# Fitting a nanobody to a Pseudomonas DNA-binding protein

How can a binder grip a surface where greasy side chains lie among charges and exposed backbone? Covering a nonpolar group releases ordered water, but covering a polar one costs hydrogen bonds that must be replaced. A patch of helices and loops on our target, the methylated-DNA-(protein)-cysteine S-methyltransferase DNA binding protein of Pseudomonas, poses this problem.

Target sequence: MPALQPGDNAPRRDDQQARRDALYLALAQVPPGKVVTYGELAALAGLGRAARWVGRTLGQLPDGTTLPWHRVVAAGGRLSLADGSPSGVEQRARLRVEGVLSDNGRVDIRRHGWRPLEHEA

Starting nanobody: QVQLQESGGGLVQAGGSLRLSCAASGSTFGINAYGWYRQAPGKEREFVAAINSGGSTFYRDSVKGRFTISRDNAKNTVYLQMNSLKPEDTAVYYCAALVIRGTLYDSYWGQGTQVTVSS

Folding the sequences together gives this model.
Amino acid sequence: MPALQPGDNAPRRDDQQARRDALYLALAQVPPGKVVTYGELAALAGLGRAARWVGRTLGQLPDGTTLPWHRVVAAGGRLSLADGSPSGVEQRARLRVEGVLSDNGRVDIRRHGWRPLEHEA
Amino acid sequence: QVQLQESGGGLVQAGGSLRLSCAASGSTFGINAYGWYRQAPGKEREFVAAINSGGSTFYRDSVKGRFTISRDNAKNTVYLQMNSLKPEDTAVYYCAALVIRGTLYDSYWGQGTQVTVSS
Repeated sequence: MPALQPGDNAPRRDDQQARRDALYLALAQVPPGKVVTYGELAALAGLGRAARWVGRTLGQLPDGTTLPWHRVVAAGGRLSLADGSPSGVEQRARLRVEGVLSDNGRVDIRRHGWRPLEHEA
Repeated sequence: QVQLQESGGGLVQAGGSLRLSCAASGSTFGINAYGWYRQAPGKEREFVAAINSGGSTFYRDSVKGRFTISRDNAKNTVYLQMNSLKPEDTAVYYCAALVIRGTLYDSYWGQGTQVTVSS
């Protein structure tokens, strides 16, 4: 038992990294002009119901990352990042450049939603 | 910078097995993770499995226990062993690689290999 606690932590740490890597790969698939919700991204990455975990994990991405976190939106195409916050301003600017941000400050999910997980059964 | 080429797809009867390979070439040192995704006709692409540089793995629930992802770093190759195949596993399977350098998150994708599982 004495040396197992450090070794036990190493496999758990690797599993957390594998989950983050799965999330990053899933997000990297979302093409310009398309969006996913936090819940859809969690499902795409095989994480089940993990929308809050996804949101927290994306919030930890480094400034200036090339990962397209801006293409992740809340249910109904709403933008959960405050429009006065630095991240909220950046998200809206990038979505506007991609032509998916409507005048009302939302994304039309029916037009611009990327639906990667549809029917497992 | 990284090129991925899948192989090993084909036609197989339900209950059968296939082993997919994905060979990476180009600037392959520093690949942080590989993944397999699949896309069935008329459906969106979906996650299958991922493996990080430390060998930790993660699978979509519907393939756990049937599929195994592995990597051979000396050959810059990732594998997907698919056992107990079902018709719903029919899809084009894509290999992906993730390279992380500081703030730069680069992903690379192969052209896909067709897997068809007949009843």

All structures here are computed, so every effect on binding is a prediction rather than a measurement. Numbering runs sequentially along each chain, with no antibody scheme. Each step alters the parent, meaning the best design so far, and is judged against it.

## Step 1: S107L

Is S107L, in the binder's CDR3 loop, a good or bad idea for binding?

Result: A bad idea in this parent; predicted binding drops. Serine only grazes target A28, and the leucine variant has no reliable placement on the target. The contacts do not explain the loss. The parent stays.

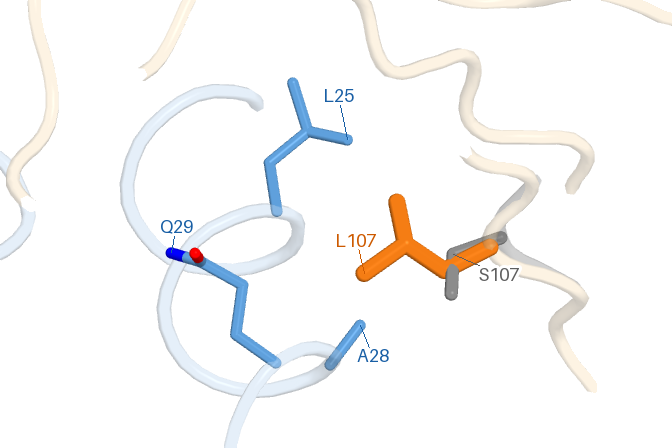
S107L overlaid on the parent's pose, with the old side chain gray, the new one orange, and target L25, A28 and Q29 blue. The close-ups each come from a single predicted structure, whose polar contacts are dashed; a bond that most other predictions lack is treated as absent in the text.

## Step 2: Y105D

Would Y105D, in CDR3, set this binder back?

Result: Yes, predicted binding worsens sharply. The tyrosine lies against target Y24, L61, P62, T65 and L67, while its backbone hydrogen-bonds to T66. With aspartate, no convincing complex forms, probably because a short, charged group cannot cover this largely nonpolar patch. Tyrosine stays.

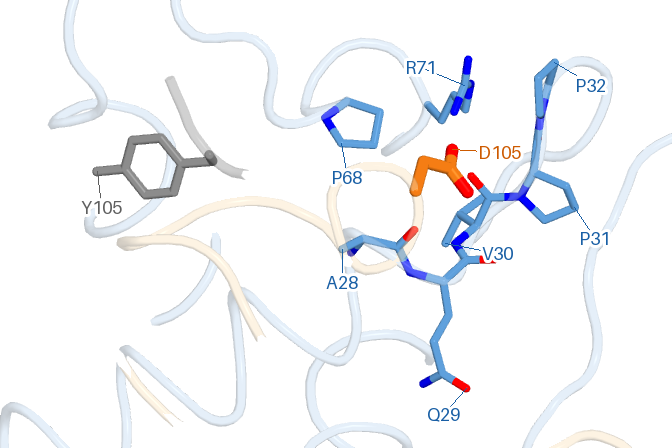
Y105D overlaid on the parent's pose, with target residues including A28, Q29, P68 and R71.

## Step 3: I100T

Is binding enhanced by the CDR3 replacement I100T?

Result: No, it is predicted to be essentially unaltered. Isoleucine touches target Y24, whereas the smaller, polar threonine makes no lasting contact. Binder Y37 and Y105 lose some packing, but binder N32 gains a hydrogen bond to target D21, which may compensate. The parent stays.

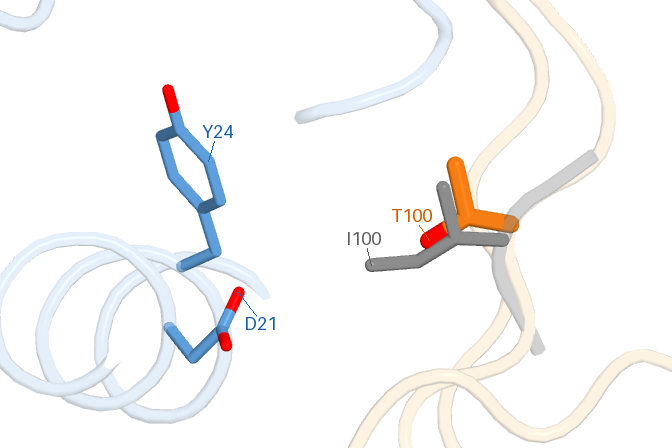
I100T with target D21 and Y24.

## Step 4: G102R and L104R

G102R and L104R together in CDR3: good idea or bad?

Result: Bad; predicted binding falls steeply. The original residues merely brush target P62 and T66, respectively, and the variant cannot be placed with confidence. Losing a flexible glycine or adding two nearby positive charges may distort the loop, but neither replacement is tested alone. Both are dropped.

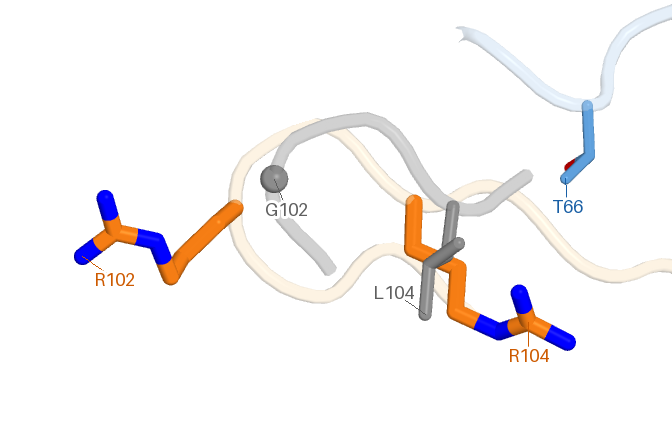
G102R and L104R overlaid on the parent's pose, with target T66.

## Step 5: T57L and A96W

Would T57L in CDR2 with A96W in CDR3 be a move backward?

Result: Yes, a long way back in modeled binding. Binder T57 and A96 lightly touch target A18 and L25, respectively, and the variant finds no dependable fit. Tryptophan may be too bulky for an alanine's space, though T57L could also contribute. Neither is kept.

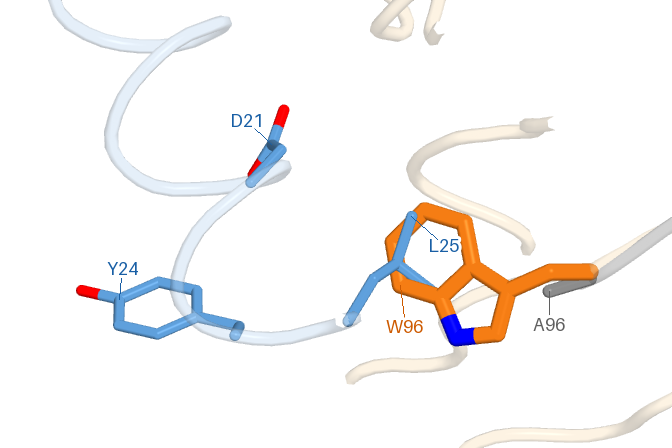
A96W overlaid on the parent's pose, with target D21, Y24 and L25.

## Step 6: T103E

Does the CDR3 replacement T103E enhance binding?

Result: No, predicted binding is diminished. Threonine rests on target P62 and G64, and its backbone hydrogen-bonds to T65 and T66. The glutamate variant's position is uncertain. A negative charge plausibly suits this target loop poorly, since the loop already carries D63. The parent stays.

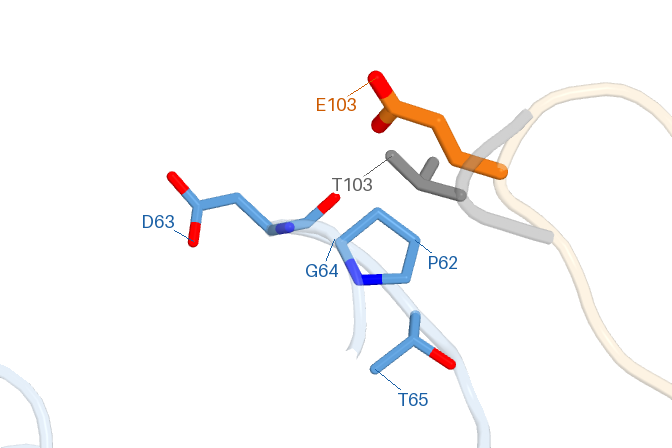
T103E with target P62, D63, G64 and T65.

## Step 7: N32P and F58L

Is pairing N32P in CDR1 with F58L in CDR2 a good or bad idea?

Result: Bad; computed affinity drops. Binder N32 skims target D21, while binder F58 covers target A18, R19, A22, G46 and L47. The variant has no trustworthy bound arrangement, and this step alone cannot separate proline's backbone constraint from the loss of the ring. The parent stays.

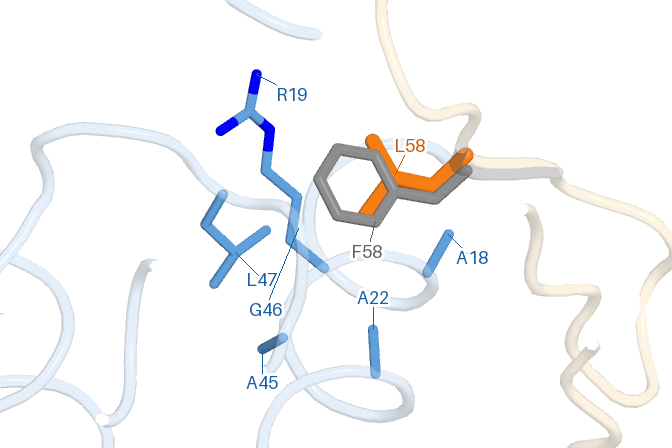
F58L in the double variant, with target A18, R19, A22, A45, G46 and L47.

## Step 8: F58L

Would F58L alone set the binder back?

Result: No, it is predicted to move it forward. Of the ring's partners, leucine keeps only target R19. Elsewhere, binder R45 gains packing with target P116, and binder L104 with target T66. Binder Y37 loses its hydrogen bond to target A26, and binder F47 leaves target A22.

The smaller side chain may let the nanobody settle differently. The comparison also implicates N32P in the previous loss. F58L is carried forward.

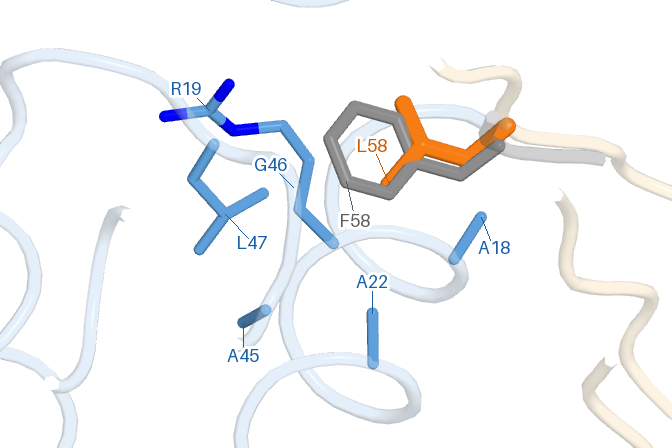
F58L with target A18, R19, A22, A45, G46 and L47.

## Step 9: N52M

Is binding enhanced by N52M, in CDR2?

Result: No, it is greatly diminished in the model. Asparagine sits lightly against target D14, Q17, A18 and D21, and the methionine variant has no clear binding position. A longer, nonpolar side chain that donates no hydrogen bonds probably suits this acidic helix face badly. Asparagine stays.

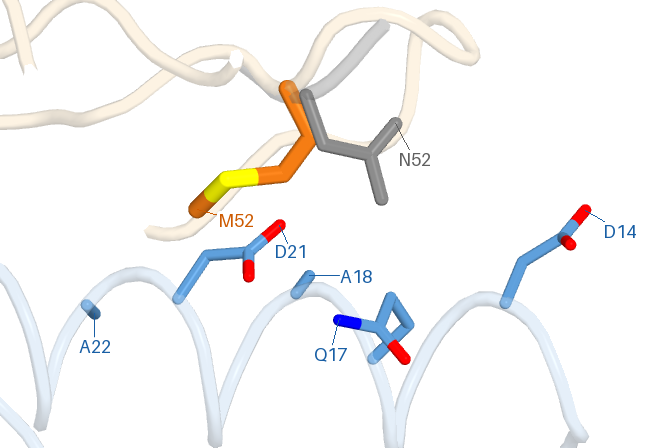
N52M with target D14, Q17, A18, D21 and A22.

## Step 10: Y105F

Y105F removes a hydroxyl from CDR3: good idea or bad?

Result: Neither, really; predicted binding holds steady. Phenylalanine keeps the same packing partners and the backbone hydrogen bond to target T66, although binder L104 loses its packing there. Taken with Y105D, this suggests that the ring matters and the hydroxyl is dispensable. The parent keeps tyrosine.

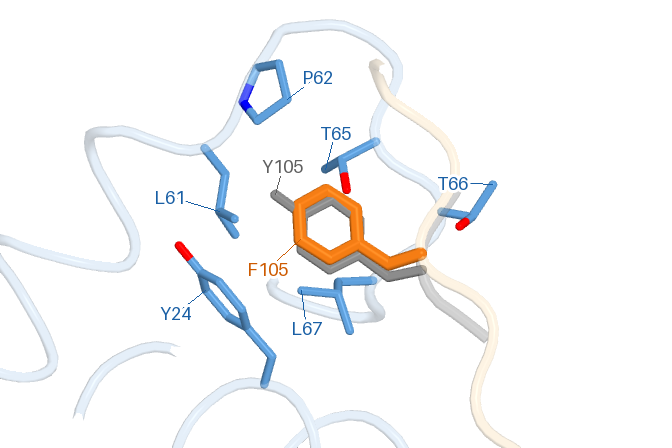
Y105F with target Y24, L61, P62, T65, T66 and L67.

## Step 11: N52D and S56Y

Would N52D with S56Y, both in CDR2, be a setback?

Result: Yes, predicted binding is much worse. Both new side chains lean on target A18, but binder position 56 loses its packing and hydrogen bond with target D14, and binder D52 brings a negative charge near target D21. Repulsion, the lost bond or both could be responsible. Neither replacement is kept.

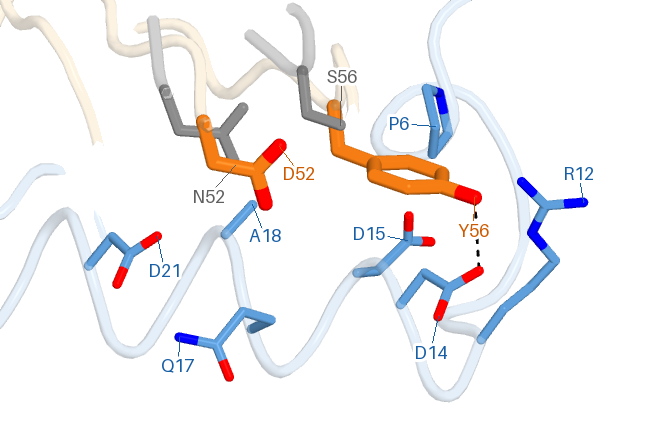
N52D and S56Y with target residues including D14, D15, A18 and D21.

## Step 12: A33V and L104I

Do A33V in CDR1 and L104I in CDR3 together enhance binding?

Result: Yes, predicted binding is enhanced. Each position keeps its target partner, D21 and T66 respectively. Binder Y37 now packs against target L44 and hydrogen-bonds to its backbone, while binder N52 bonds to target D21. These gains apparently outweigh the packing lost by binder L98, I100 and Y105. This step cannot divide the credit, and both replacements are carried forward.

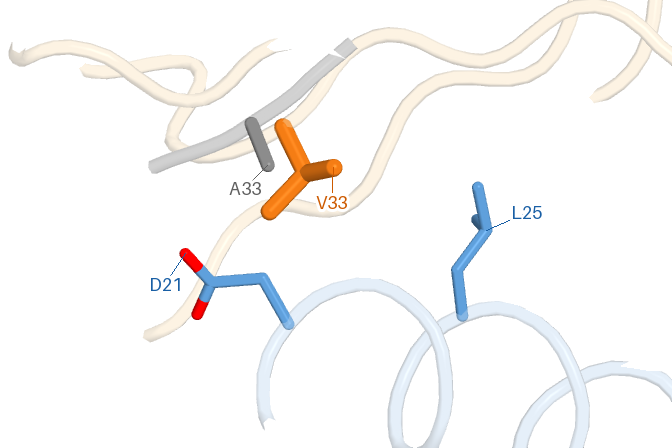
A33V with target D21 and L25.

## Step 13: S107L

In the present parent, is S107L a good or bad idea?

Result: A good idea; predicted affinity rises substantially. Where serine only brushes target A28 and Q29, leucine packs against both. Binder V33 reaches target L25 as binder A96 leaves it. In the framework, binder E44 meets target P116, and binder R45 forms a backbone-to-backbone hydrogen bond with that proline.

The same replacement fares worse in step 1, so the intervening changes presumably position the binder to use leucine's larger surface. S107L joins the parent.

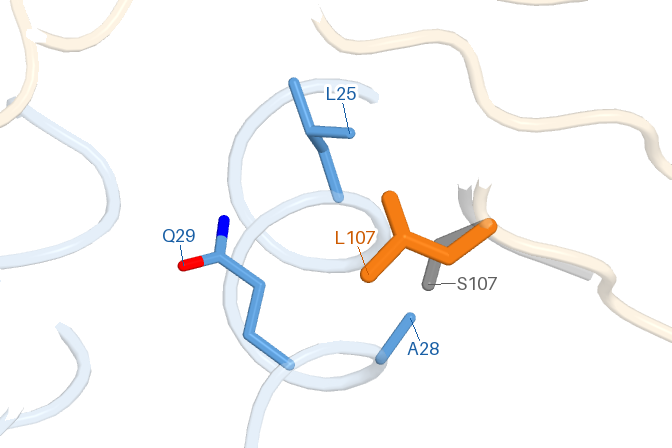
S107L with target L25, A28 and Q29.

## Step 14: V33A

Would V33A, which restores the CDR1 alanine, set binding back?

Result: Yes, modeled binding worsens. Alanine still touches target D21 but no longer reaches L25, and binder Y37 loses its hold on target L25 and L44. New contacts, including a salt bridge from binder E44 to target R115, do not make up the difference. This isolates a contribution from valine, probably through better filling of space. V33 stays.

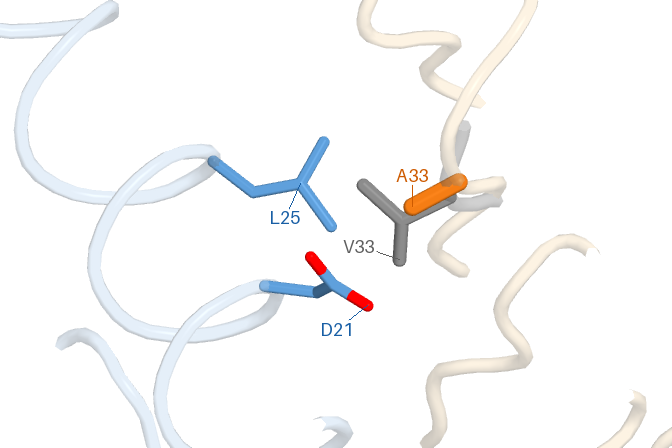
V33A with target D21 and L25.

## Step 15: F29S

Is binding enhanced by F29S, in CDR1?

Result: No, the prediction is essentially unchanged. Neither side chain has a stable contact with the target, which probably explains the tolerance. Binder E44 gains a salt bridge to target R115, and binder I104 packs against target T66, without clear benefit. The parent stays.

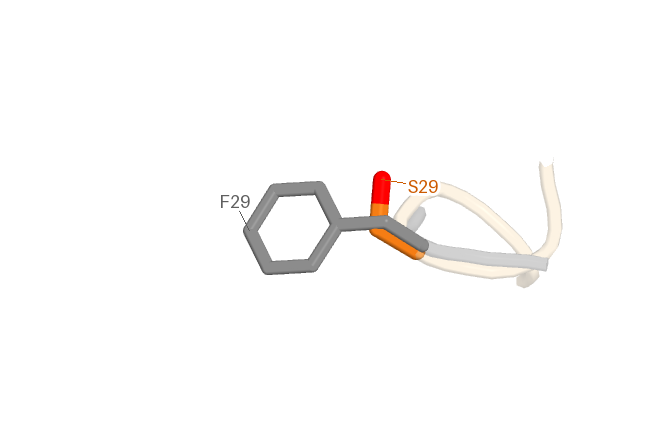
F29S, with no target residue near enough to draw.

## Step 16: T103L

T103L in CDR3: good idea or bad?

Result: Neither; expected affinity stays about level. Leucine keeps the packing with target P62, G64 and T65 and the backbone hydrogen bonds, with some added contact at target T66. Bonds made by the backbone need no threonine hydroxyl, which may explain why this uncharged substitute is tolerated. The parent keeps threonine.

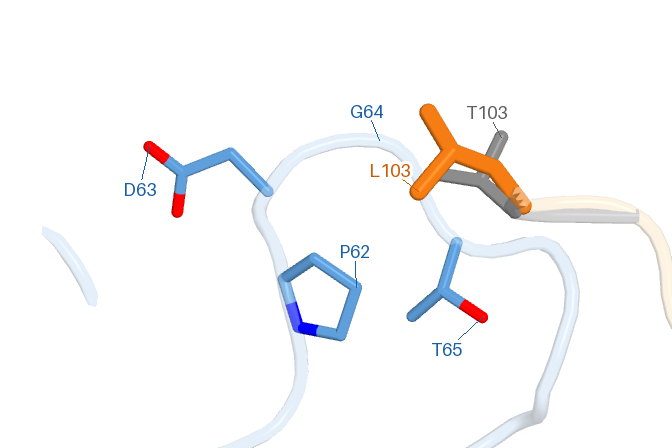
T103L with target P62, D63, G64 and T65.

## What this target wants from a binder

The best design carries A33V, F58L, L104I and S107L. It is predicted to bind far better than the starting nanobody, with a confidently modeled interface.

Final sequence: QVQLQESGGGLVQAGGSLRLSCAASGSTFGINVYGWYRQAPGKEREFVAAINSGGSTLYRDSVKGRFTISRDNAKNTVYLQMNSLKPEDTAVYYCAALVIRGTIYDLYWGQGTQVTVSS

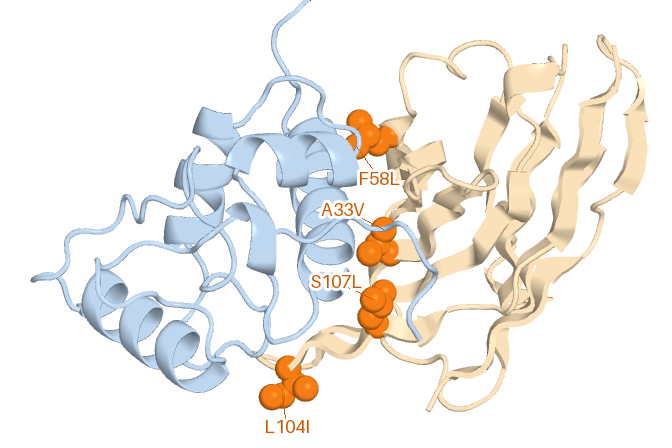
The final complex, with the target pale blue, the binder pale orange and the side chains that differ from the start as orange spheres.

The predictions favor nonpolar cover for the target helix from D21 to Q29, supplied by binder V33, L98 and L107, although L107 helps only once the other retained replacements are present. They favor an aromatic ring at binder 105, against target Y24 and L67, and an uncharged residue at binder 103, whose backbone pairs with target T66. In CDR2 they favor leucine over phenylalanine at 58, and small, neutral, polar residues at 52 and 56, facing target D21 and D14.

The framework shares the modeled interface. Binder Y37 hydrogen-bonds to target Q29 and L44, while binder Q39, E44, R45, Y94 and W109 hold the target loop from R115 to H119.

The predictions argue against acids at binder 103 and 105, methionine at 52 and probably proline at 32. They also disfavor G102R with L104R, T57L with A96W, and N52D with S56Y, each tested only as a pair.